# Redesigning an antibody Fv against a DUF6922 protein

The target is a DUF6922 domain-containing protein from Bacteroidota.

Target sequence: MEKNKIWFIHRILEYGLLRDWVFILKKYGIDEIAQIAINLKDLDKKTISLISVLSGVPKENFLCYNTEASNQKHWNLKKVNE

Starting Fv, numbered sequentially along each chain: VH: QVQLQQSGPELVRPGASVKMSCKASGYDFTYSLMHWVKQRPGQALEWIGMIFPKSGSITLNQKFRGKATLNVDKSSNTAYMQLSSLTSEDSAVYYCARQYRSKSYWGQGTTLTVSS VL: DIQMTQSPASLSASVGETVTITCRASENINDYLTWYQQKQGKSPQLLVYNADDLAEGVPSRFSGSGSGTQFSLKINSLQPEDFGGYFCQHTFSDPYTFGGGTKLEVK

Structure prediction before any mutation:
Amino acid sequence: MEKNKIWFIHRILEYGLLRDWVFILKKYGIDEIAQIAINLKDLDKKTISLISVLSGVPKENFLCYNTEASNQKHWNLKKVNE
Amino acid sequence: QVQLQQSGPELVRPGASVKMSCKASGYDFTYSLMHWVKQRPGQALEWIGMIFPKSGSITLNQKFRGKATLNVDKSSNTAYMQLSSLTSEDSAVYYCARQYRSKSYWGQGTTLTVSS
Amino acid sequence: DIQMTQSPASLSASVGETVTITCRASENINDYLTWYQQKQGKSPQLLVYNADDLAEGVPSRFSGSGSGTQFSLKINSLQPEDFGGYFCQHTFSDPYTFGGGTKLEVK
């Protein structure tokens, strides 16, 4: 159940429309969404920034905030081939 | 400088409960996850769970359900763990650890001895 | 739950030798693996995070490598202060389990 909730929220944060975001914000609240989001492995920078603004959690506290440096290590190889 | 100061050693009887503390300084306590870890002598560490101080939301290892209760007091920058129904299996060193992204910062540990 | 299998459980070596400690995850954990050093009677100290990133103040003779399910900690040219306990932990998904540890002893 808890893993299904985390998976569901993750999908909405990455791919959801505004209506989906409104749904999870009403259902769970920004604090629970932020607590889940700071430990998510794959969030894009815009999503991190939006949750940071909505929750007050500094961007620097998100697990994947420093992923830019790590993503640049792996992602730059991908981008060169694309 | 990040510091986690844990409460002193505890000697308790079986069946009792104990509450230990972890006082944080040198960072914004409200927004970092706080973890708790058990280490029995000569054994691997066991992850107990974590708490998000902003919301008080807890994720607990199922092994410790009914055994451990996590709380925070944001006004004093202090995390708490209560262990209930103590047995000799609960004799261990208990650590708090602050998560900052992929890094961790550890307290000095609290030794719990459960003895008849 | 993801299981971490660490080997060897104990290791004897001399100052100046190079040693390697390994951890295997039962499932893919990408690079979310952390290495700790723990001296007798002390709290764990962070050595490596994200599989291959050295923590602040850790000597360059330490290095981590690996991804997916296979990970290694290498200590080049052992120093007297390197003897003690070593263990890994994954941080991919809860519960965040630890390896069984390696006791590194002077030969």

Nothing here is measured in a lab: every structure and every effect on binding is a computational prediction.

## Round 1: VL D52E

Does the VL D52E variant gain or lose affinity for the target?

Prediction: Neither; affinity is about the same.

VL D52, in CDR-L2, forms a salt bridge with target K73. Glutamate keeps the charge on a longer side chain but makes no lasting contact, which suggests the bridge contributes little. The starting design remains the parent, the design on which the next substitution is made.

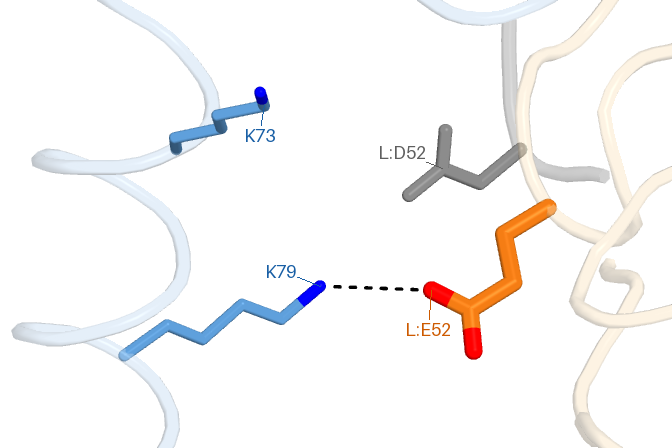
VL D52E near target K73 and K79, with the old side chain in gray, the new one in orange and target residues in blue. Here and below, any dashes link polar atoms that lie close in one sampled model; the text goes by what most predictions agree on, which may be fewer bonds.

## Round 2: VH F52Q

Does VH F52Q make the binder less sticky?

Prediction: Yes, far less sticky.

In CDR-H2, the ring of VH F52 rests against Q35 and I38 on a target helix. With glutamine, the model cannot place the binder confidently. A flexible, polar side chain is probably a poor replacement for that flat, hydrophobic surface. The parent keeps phenylalanine.

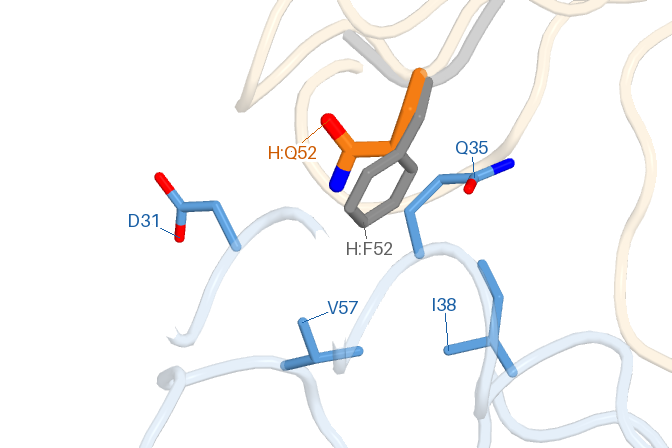
VH F52Q laid onto the parent's pose, with target D31, Q35, I38 and V57.

## Round 3: VH R101Q

Does VH R101Q leave affinity intact?

Prediction: Yes, it is essentially intact.

VH R101, in CDR-H3, hydrogen-bonds to target N66 and the backbone of target E60, and lies against target L63 and N66. Glutamine retains only the E60 bond, so arginine's charge and reach appear dispensable. With no gain, the substitution is not kept.

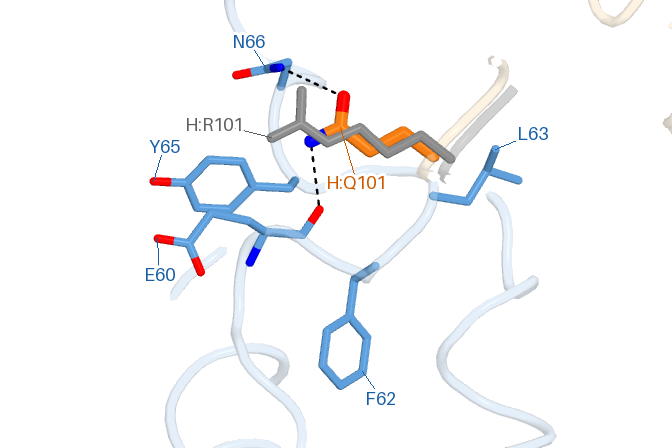
VH R101Q with target E60, F62, L63, Y65 and N66.

## Round 4: VH Y100I

Should VH Y100I be avoided?

Prediction: Yes, binding drops sharply.

VH Y100 only grazes target E60 and N61, yet the isoleucine variant has no reliable docked position. Such light contacts do not explain the loss. The ring may support the shape of CDR-H3 in a way that a branched side chain cannot. Tyrosine stays.

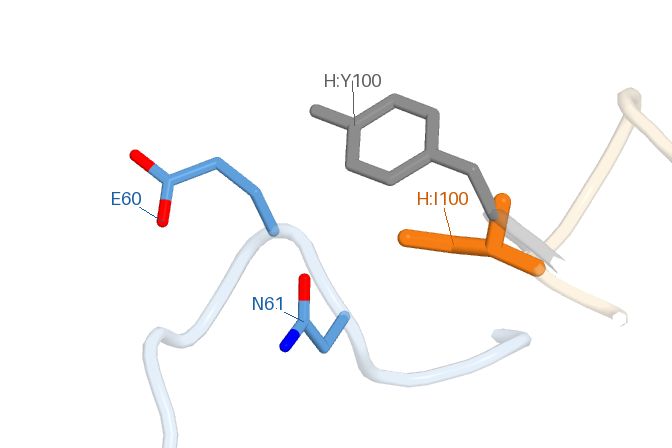
VH Y100I with target E60 and N61.

## Round 5: VL D31N

Does affinity rise or fall with VL D31N?

Prediction: Neither; it hardly moves.

VL D31 sits in CDR-L1, just brushing target H74. Asparagine removes the charge at nearly the same size and has no steady partner on the target. The charge seems unimportant here, and the parent is unchanged.

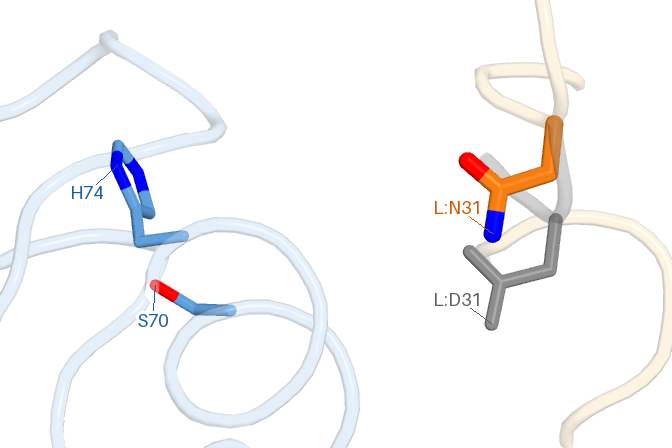
VL D31N with target S70 and H74.

## Round 6: VL F92W

Is the VL F92W variant less sticky toward the target?

Prediction: No, it becomes stickier.

VL F92, in CDR-L3, uses its backbone to hydrogen-bond with K41 on a target loop. Tryptophan preserves that bond and also packs against K41. Lysine has a long hydrocarbon stem beneath its charged tip, and covering it with a broader ring plausibly accounts for the gain. This variant becomes the parent.

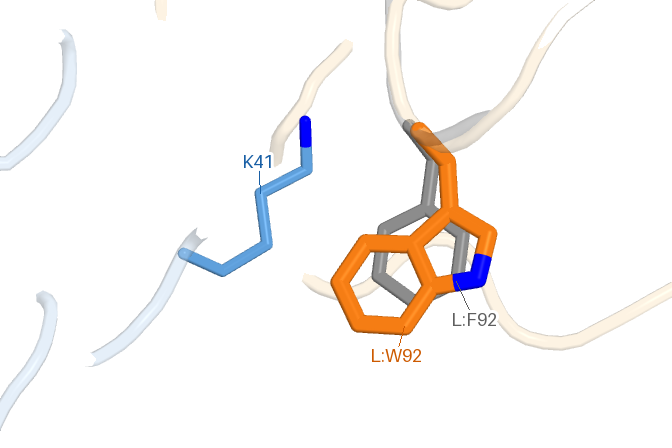
VL F92W with target K41.

## Round 7: VL D52N and VL T91S

Does affinity survive VL D52N and VL T91S together?

Prediction: Yes, it stays about level.

In this parent VL D52 has no stable target contact, and asparagine adds none. VL T91 bonds to target K41 through its backbone, which serine does equally, despite lacking a methyl group. Neither substitution is carried forward.

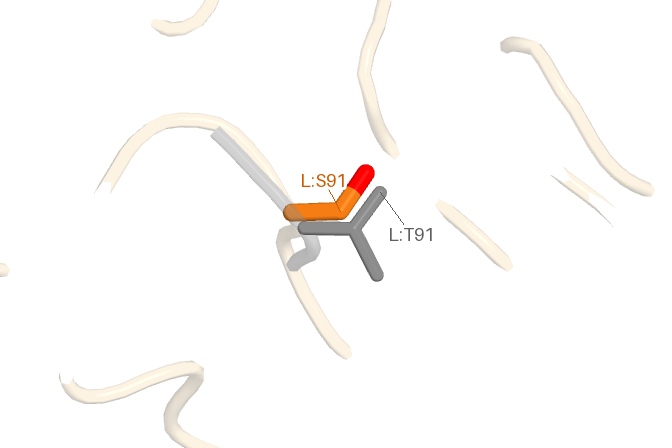
VL T91S, with no target residue close enough to be drawn.

## Round 8: VH R101N

Is VH R101N a substitution to avoid?

Prediction: No, it boosts binding.

VH R101 now hydrogen-bonds to the backbone of target E60 and Y65, and packs against target E60, F62, L63 and Y65. With asparagine the pose shifts. The E60 bond survives, the residue rests on target N66, and a backbone-to-backbone hydrogen bond forms with target N61.

The shorter side chain may let CDR-H3 settle against the target's main chain, something the longer glutamine did not achieve in an earlier parent. VH N101 is adopted.

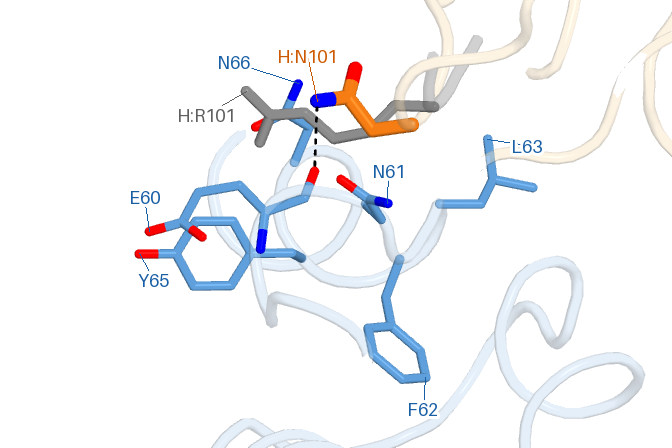
VH R101N with target E60, N61, F62, L63, Y65 and N66.

## Round 9: VL N50S

Does VL N50S add affinity or take it away?

Prediction: Neither; affinity is roughly unchanged.

VL N50, in CDR-L2, makes only glancing contact with target T67, and the smaller serine loses even that. There seems to be little at stake, and the parent keeps asparagine.

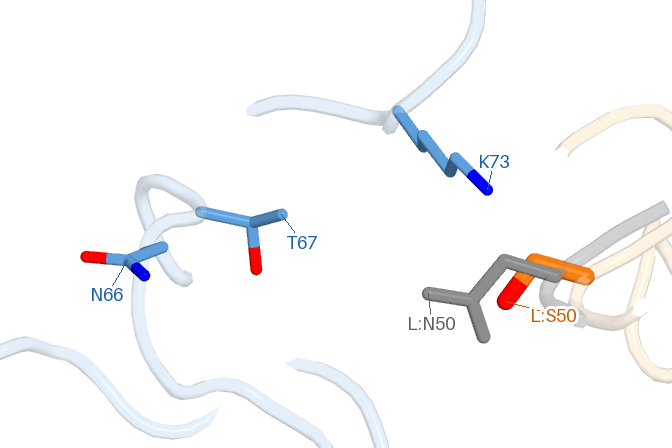
VL N50S with target N66, T67 and K73.

## Round 10: VL Y32W

Does the binder lose stickiness with VL Y32W?

Prediction: No, it is about equally sticky.

VL Y32, in CDR-L1, lies against target K41 and L63. Tryptophan covers the same residues, so the site appears to have room for a bigger ring without rewarding it. Tyrosine is retained.

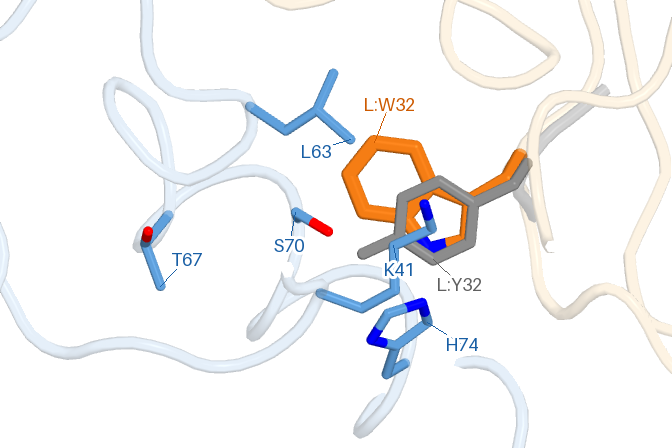
VL Y32W with target K41, L63, T67, S70 and H74.

## Round 11: VH F52W

Does VH F52W preserve affinity?

Prediction: No, affinity falls steeply.

Tryptophan packs against target Q35, I38 and V57, just as phenylalanine does. The losses lie elsewhere: VH K54 no longer hydrogen-bonds to the backbone of target S55, nor VL Y96 to target N39. The extra bulk probably pushes the surfaces out of register. Given the glutamine result, this site seems to need both hydrophobicity and the right size. The parent stands.

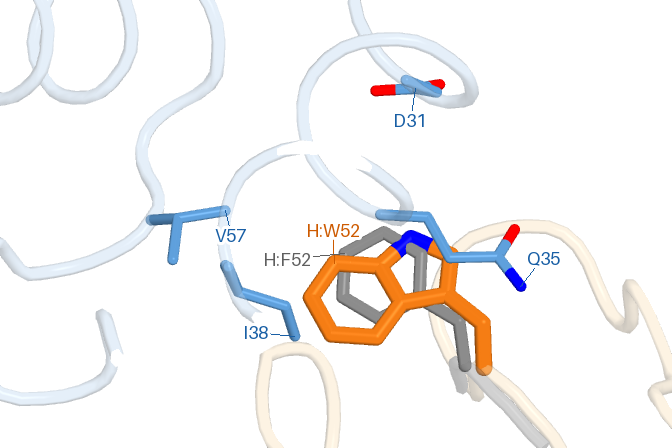
VH F52W with target D31, Q35, I38 and V57.

## Round 12: VH I58A and VL T91N

Should the pairing of VH I58A and VL T91N be avoided?

Prediction: No, binding improves.

VH I58, in CDR-H2, has no persistent target contact, while the smaller alanine lightly touches target Q35. VL N91 keeps the backbone bond to target K41 that threonine makes. These small differences do not clearly explain the gain, and neither substitution is tested alone, so the credit belongs to the pair. Both enter the parent.

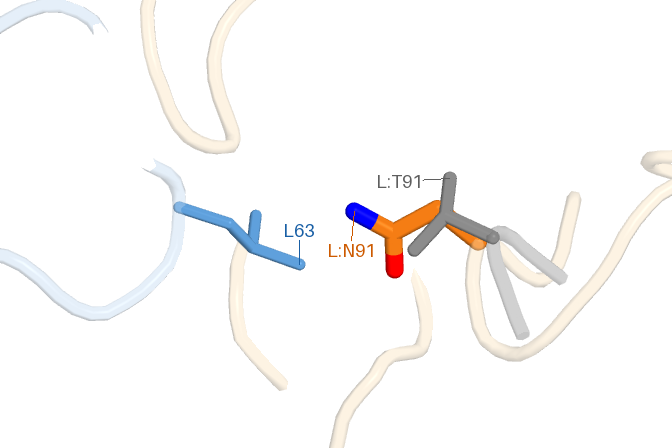
VL T91N with target L63.

## Round 13: VH A58H and VL Y32V

Do VH A58H and VL Y32V together raise or lower affinity?

Prediction: They lower it.

Histidine at VH 58 gives up the faint contact with target Q35. Valine at VL 32 still meets target K41 but no longer reaches L63. Elsewhere, VH S55 gains packing against target D31, without rescuing the variant. Uncovering the hydrophobic L63 is a plausible cause, though the histidine could also be responsible. Both are dropped.

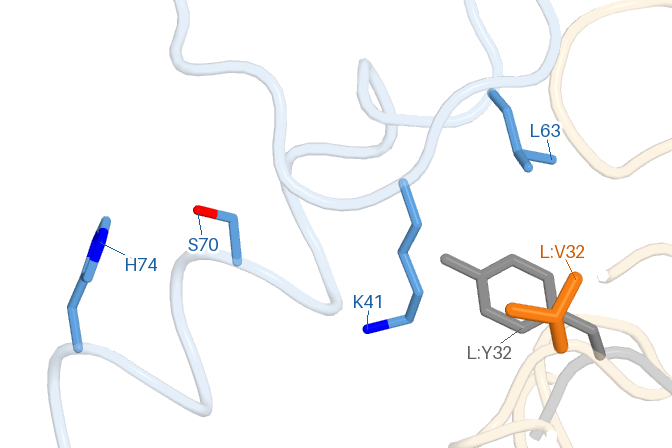
VL Y32V with target K41, L63, S70 and H74.

## Round 14: VL D31I

Does VL D31I leave the binder less sticky?

Prediction: No, stickiness is much the same.

Aspartate at VL 31 skims target H74, and isoleucine skims T67, S70 and N71 as well. These polar neighbours offer a hydrophobic side chain little to bury itself against. As with asparagine, the position looks tolerant, and the parent is unchanged.

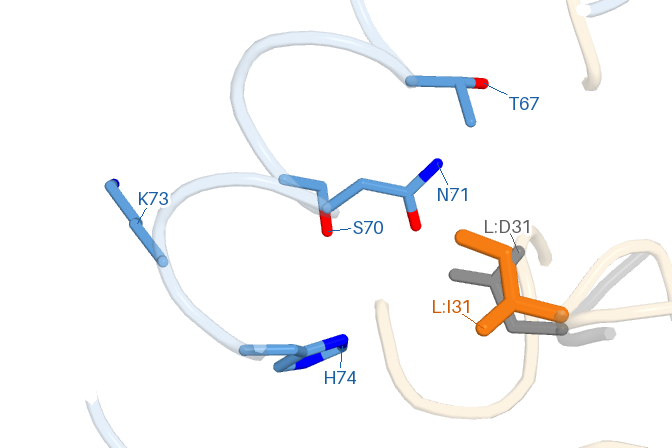
VL D31I with target T67, S70, N71, K73 and H74.

## Round 15: VH S102G and VL Y32F

Is affinity intact with both VH S102G and VL Y32F?

Prediction: No, affinity drops.

Serine and glycine at VH 102 both just graze target L63, and phenylalanine at VL 32 packs against target K41 and L63 as tyrosine does. The contacts offer no explanation. Glycine might loosen CDR-H3, or the missing tyrosine hydroxyl might matter; this pair cannot tell us which. The parent stays.

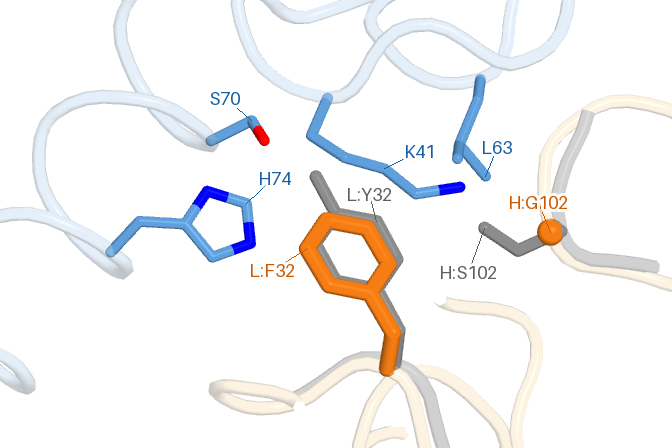
VL Y32F and VH S102G with target K41, L63, S70 and H74.

## Round 16: VL Y32F

Should VL Y32F on its own be avoided?

Prediction: Not necessarily; it is about neutral.

The ring still covers target K41 and L63, so the hydroxyl appears expendable. That points to VH S102G, alone or in combination with this substitution, as the source of the previous round's loss. Phenylalanine offers no advantage and is not adopted.

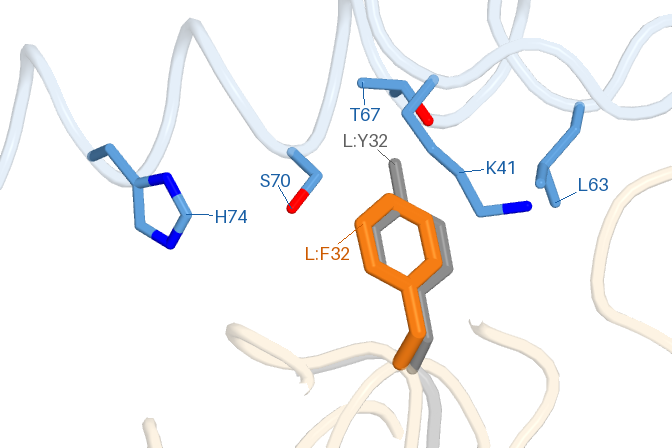
VL Y32F with target K41, L63, T67, S70 and H74.

## Round 17: VH L33R and VH S57P

Does a variant with VH L33R and VH S57P gain or lose affinity?

Prediction: It loses a great deal.

In the parent, VH L33 in CDR-H1 packs against target I38, and the backbone of VH S57 in CDR-H2 hydrogen-bonds to target Q35. The variant cannot be docked with confidence. Arginine brings a charge to a hydrophobic contact, while proline restricts the backbone and has no amide hydrogen to donate. Either could be enough, and neither is kept.

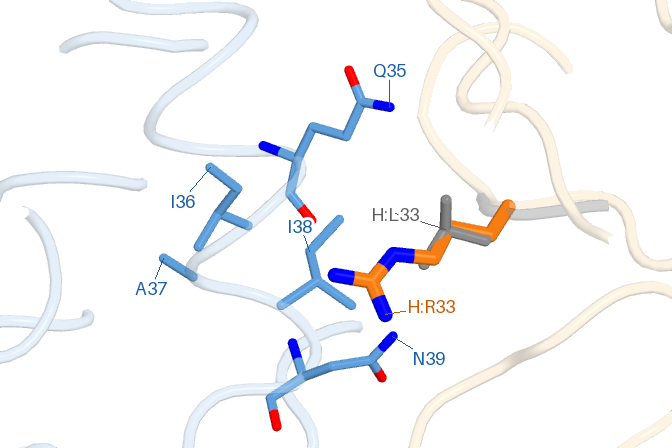
VH L33R laid onto the parent's pose, with target Q35, I36, A37, I38 and N39.

## Round 18: VH F52L and VH N101D

Do VH F52L and VH N101D make the binder less sticky?

Prediction: Yes, much less sticky.

The parent has VH F52 against target Q35, I38 and V57, and VH N101 bonded to the backbone of target E60 and N61. For the variant, no dependable pose emerges. Leucine may fill the ring's space poorly, and aspartate puts a negative charge near the acidic E60 while removing a hydrogen-bond donor. Their effects cannot be separated, and both are discarded.

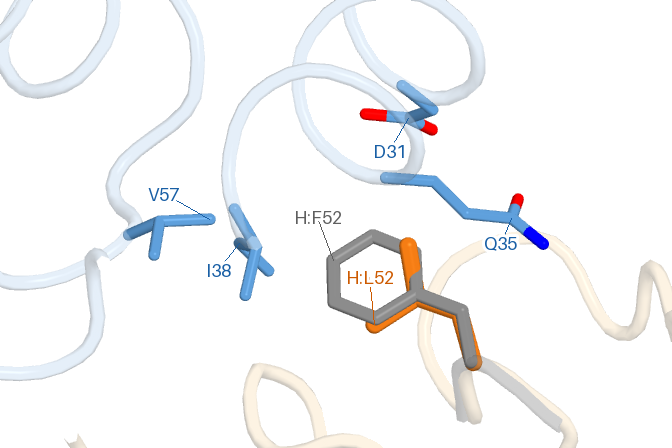
VH F52L laid onto the parent's pose, with target D31, Q35, I38 and V57.

## The resulting design

The best design is the parent from round 12, carrying VH I58A, VH R101N, VL T91N and VL F92W. It is predicted to bind far better than the starting Fv, and its interface is modelled with confidence.

Final sequence: VH: QVQLQQSGPELVRPGASVKMSCKASGYDFTYSLMHWVKQRPGQALEWIGMIFPKSGSATLNQKFRGKATLNVDKSSNTAYMQLSSLTSEDSAVYYCARQYNSKSYWGQGTTLTVSS VL: DIQMTQSPASLSASVGETVTITCRASENINDYLTWYQQKQGKSPQLLVYNADDLAEGVPSRFSGSGSGTQFSLKINSLQPEDFGGYFCQHNWSDPYTFGGGTKLEVK

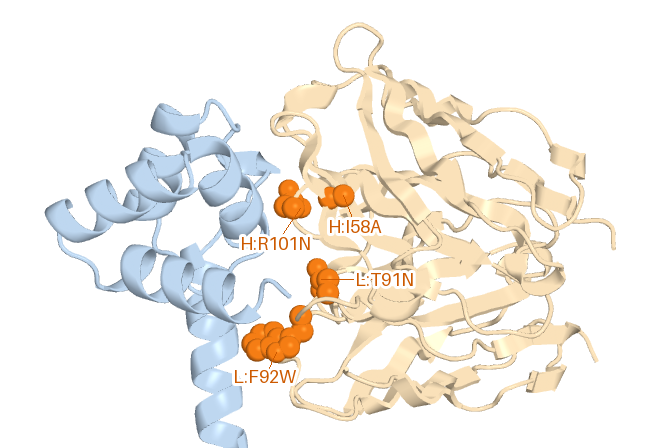
The final complex, with the target in pale blue, the binder in pale orange and side chains that differ from the start as orange spheres.

## What this target wants

Against target Q35, I38 and V57, the predictions favor phenylalanine at VH 52, with the hydrophobic VH L33 also on I38. Polar contacts surround this patch. VH K54 pairs with target D31 and the backbone of target S55, VH S55 and S57 bond to target Q35, and VH Q99 and VL Y96 bond to target N39.

Along target G56 to N61, they favor rings and short polar side chains. VH Y31 covers target G56, V57 and P58, VH S32 bonds to target N61, and VH Y100 now packs against target E60 and N61. Asparagine is the preferred residue among those tried at VH 101, where it engages the target's backbone.

Around target K41, they favor tryptophan at VL 92, backbone hydrogen bonds from VL 91 and 92, and an aromatic ring at VL 32 that also reaches target L63. VH A58 and VL N91 are supported only as a pair. VL 31, 50 and 52 tolerate the substitutions tried, even though the VL D52 salt bridge to target K73 appears in the final model.

The predictions argue most clearly against glutamine or tryptophan at VH 52 and isoleucine at VH 100, and less directly against glycine at VH 102. They also disfavor VH L33R with VH S57P, VH F52L with VH N101D, and VH A58H with VL Y32V, without showing which member of each pair is at fault.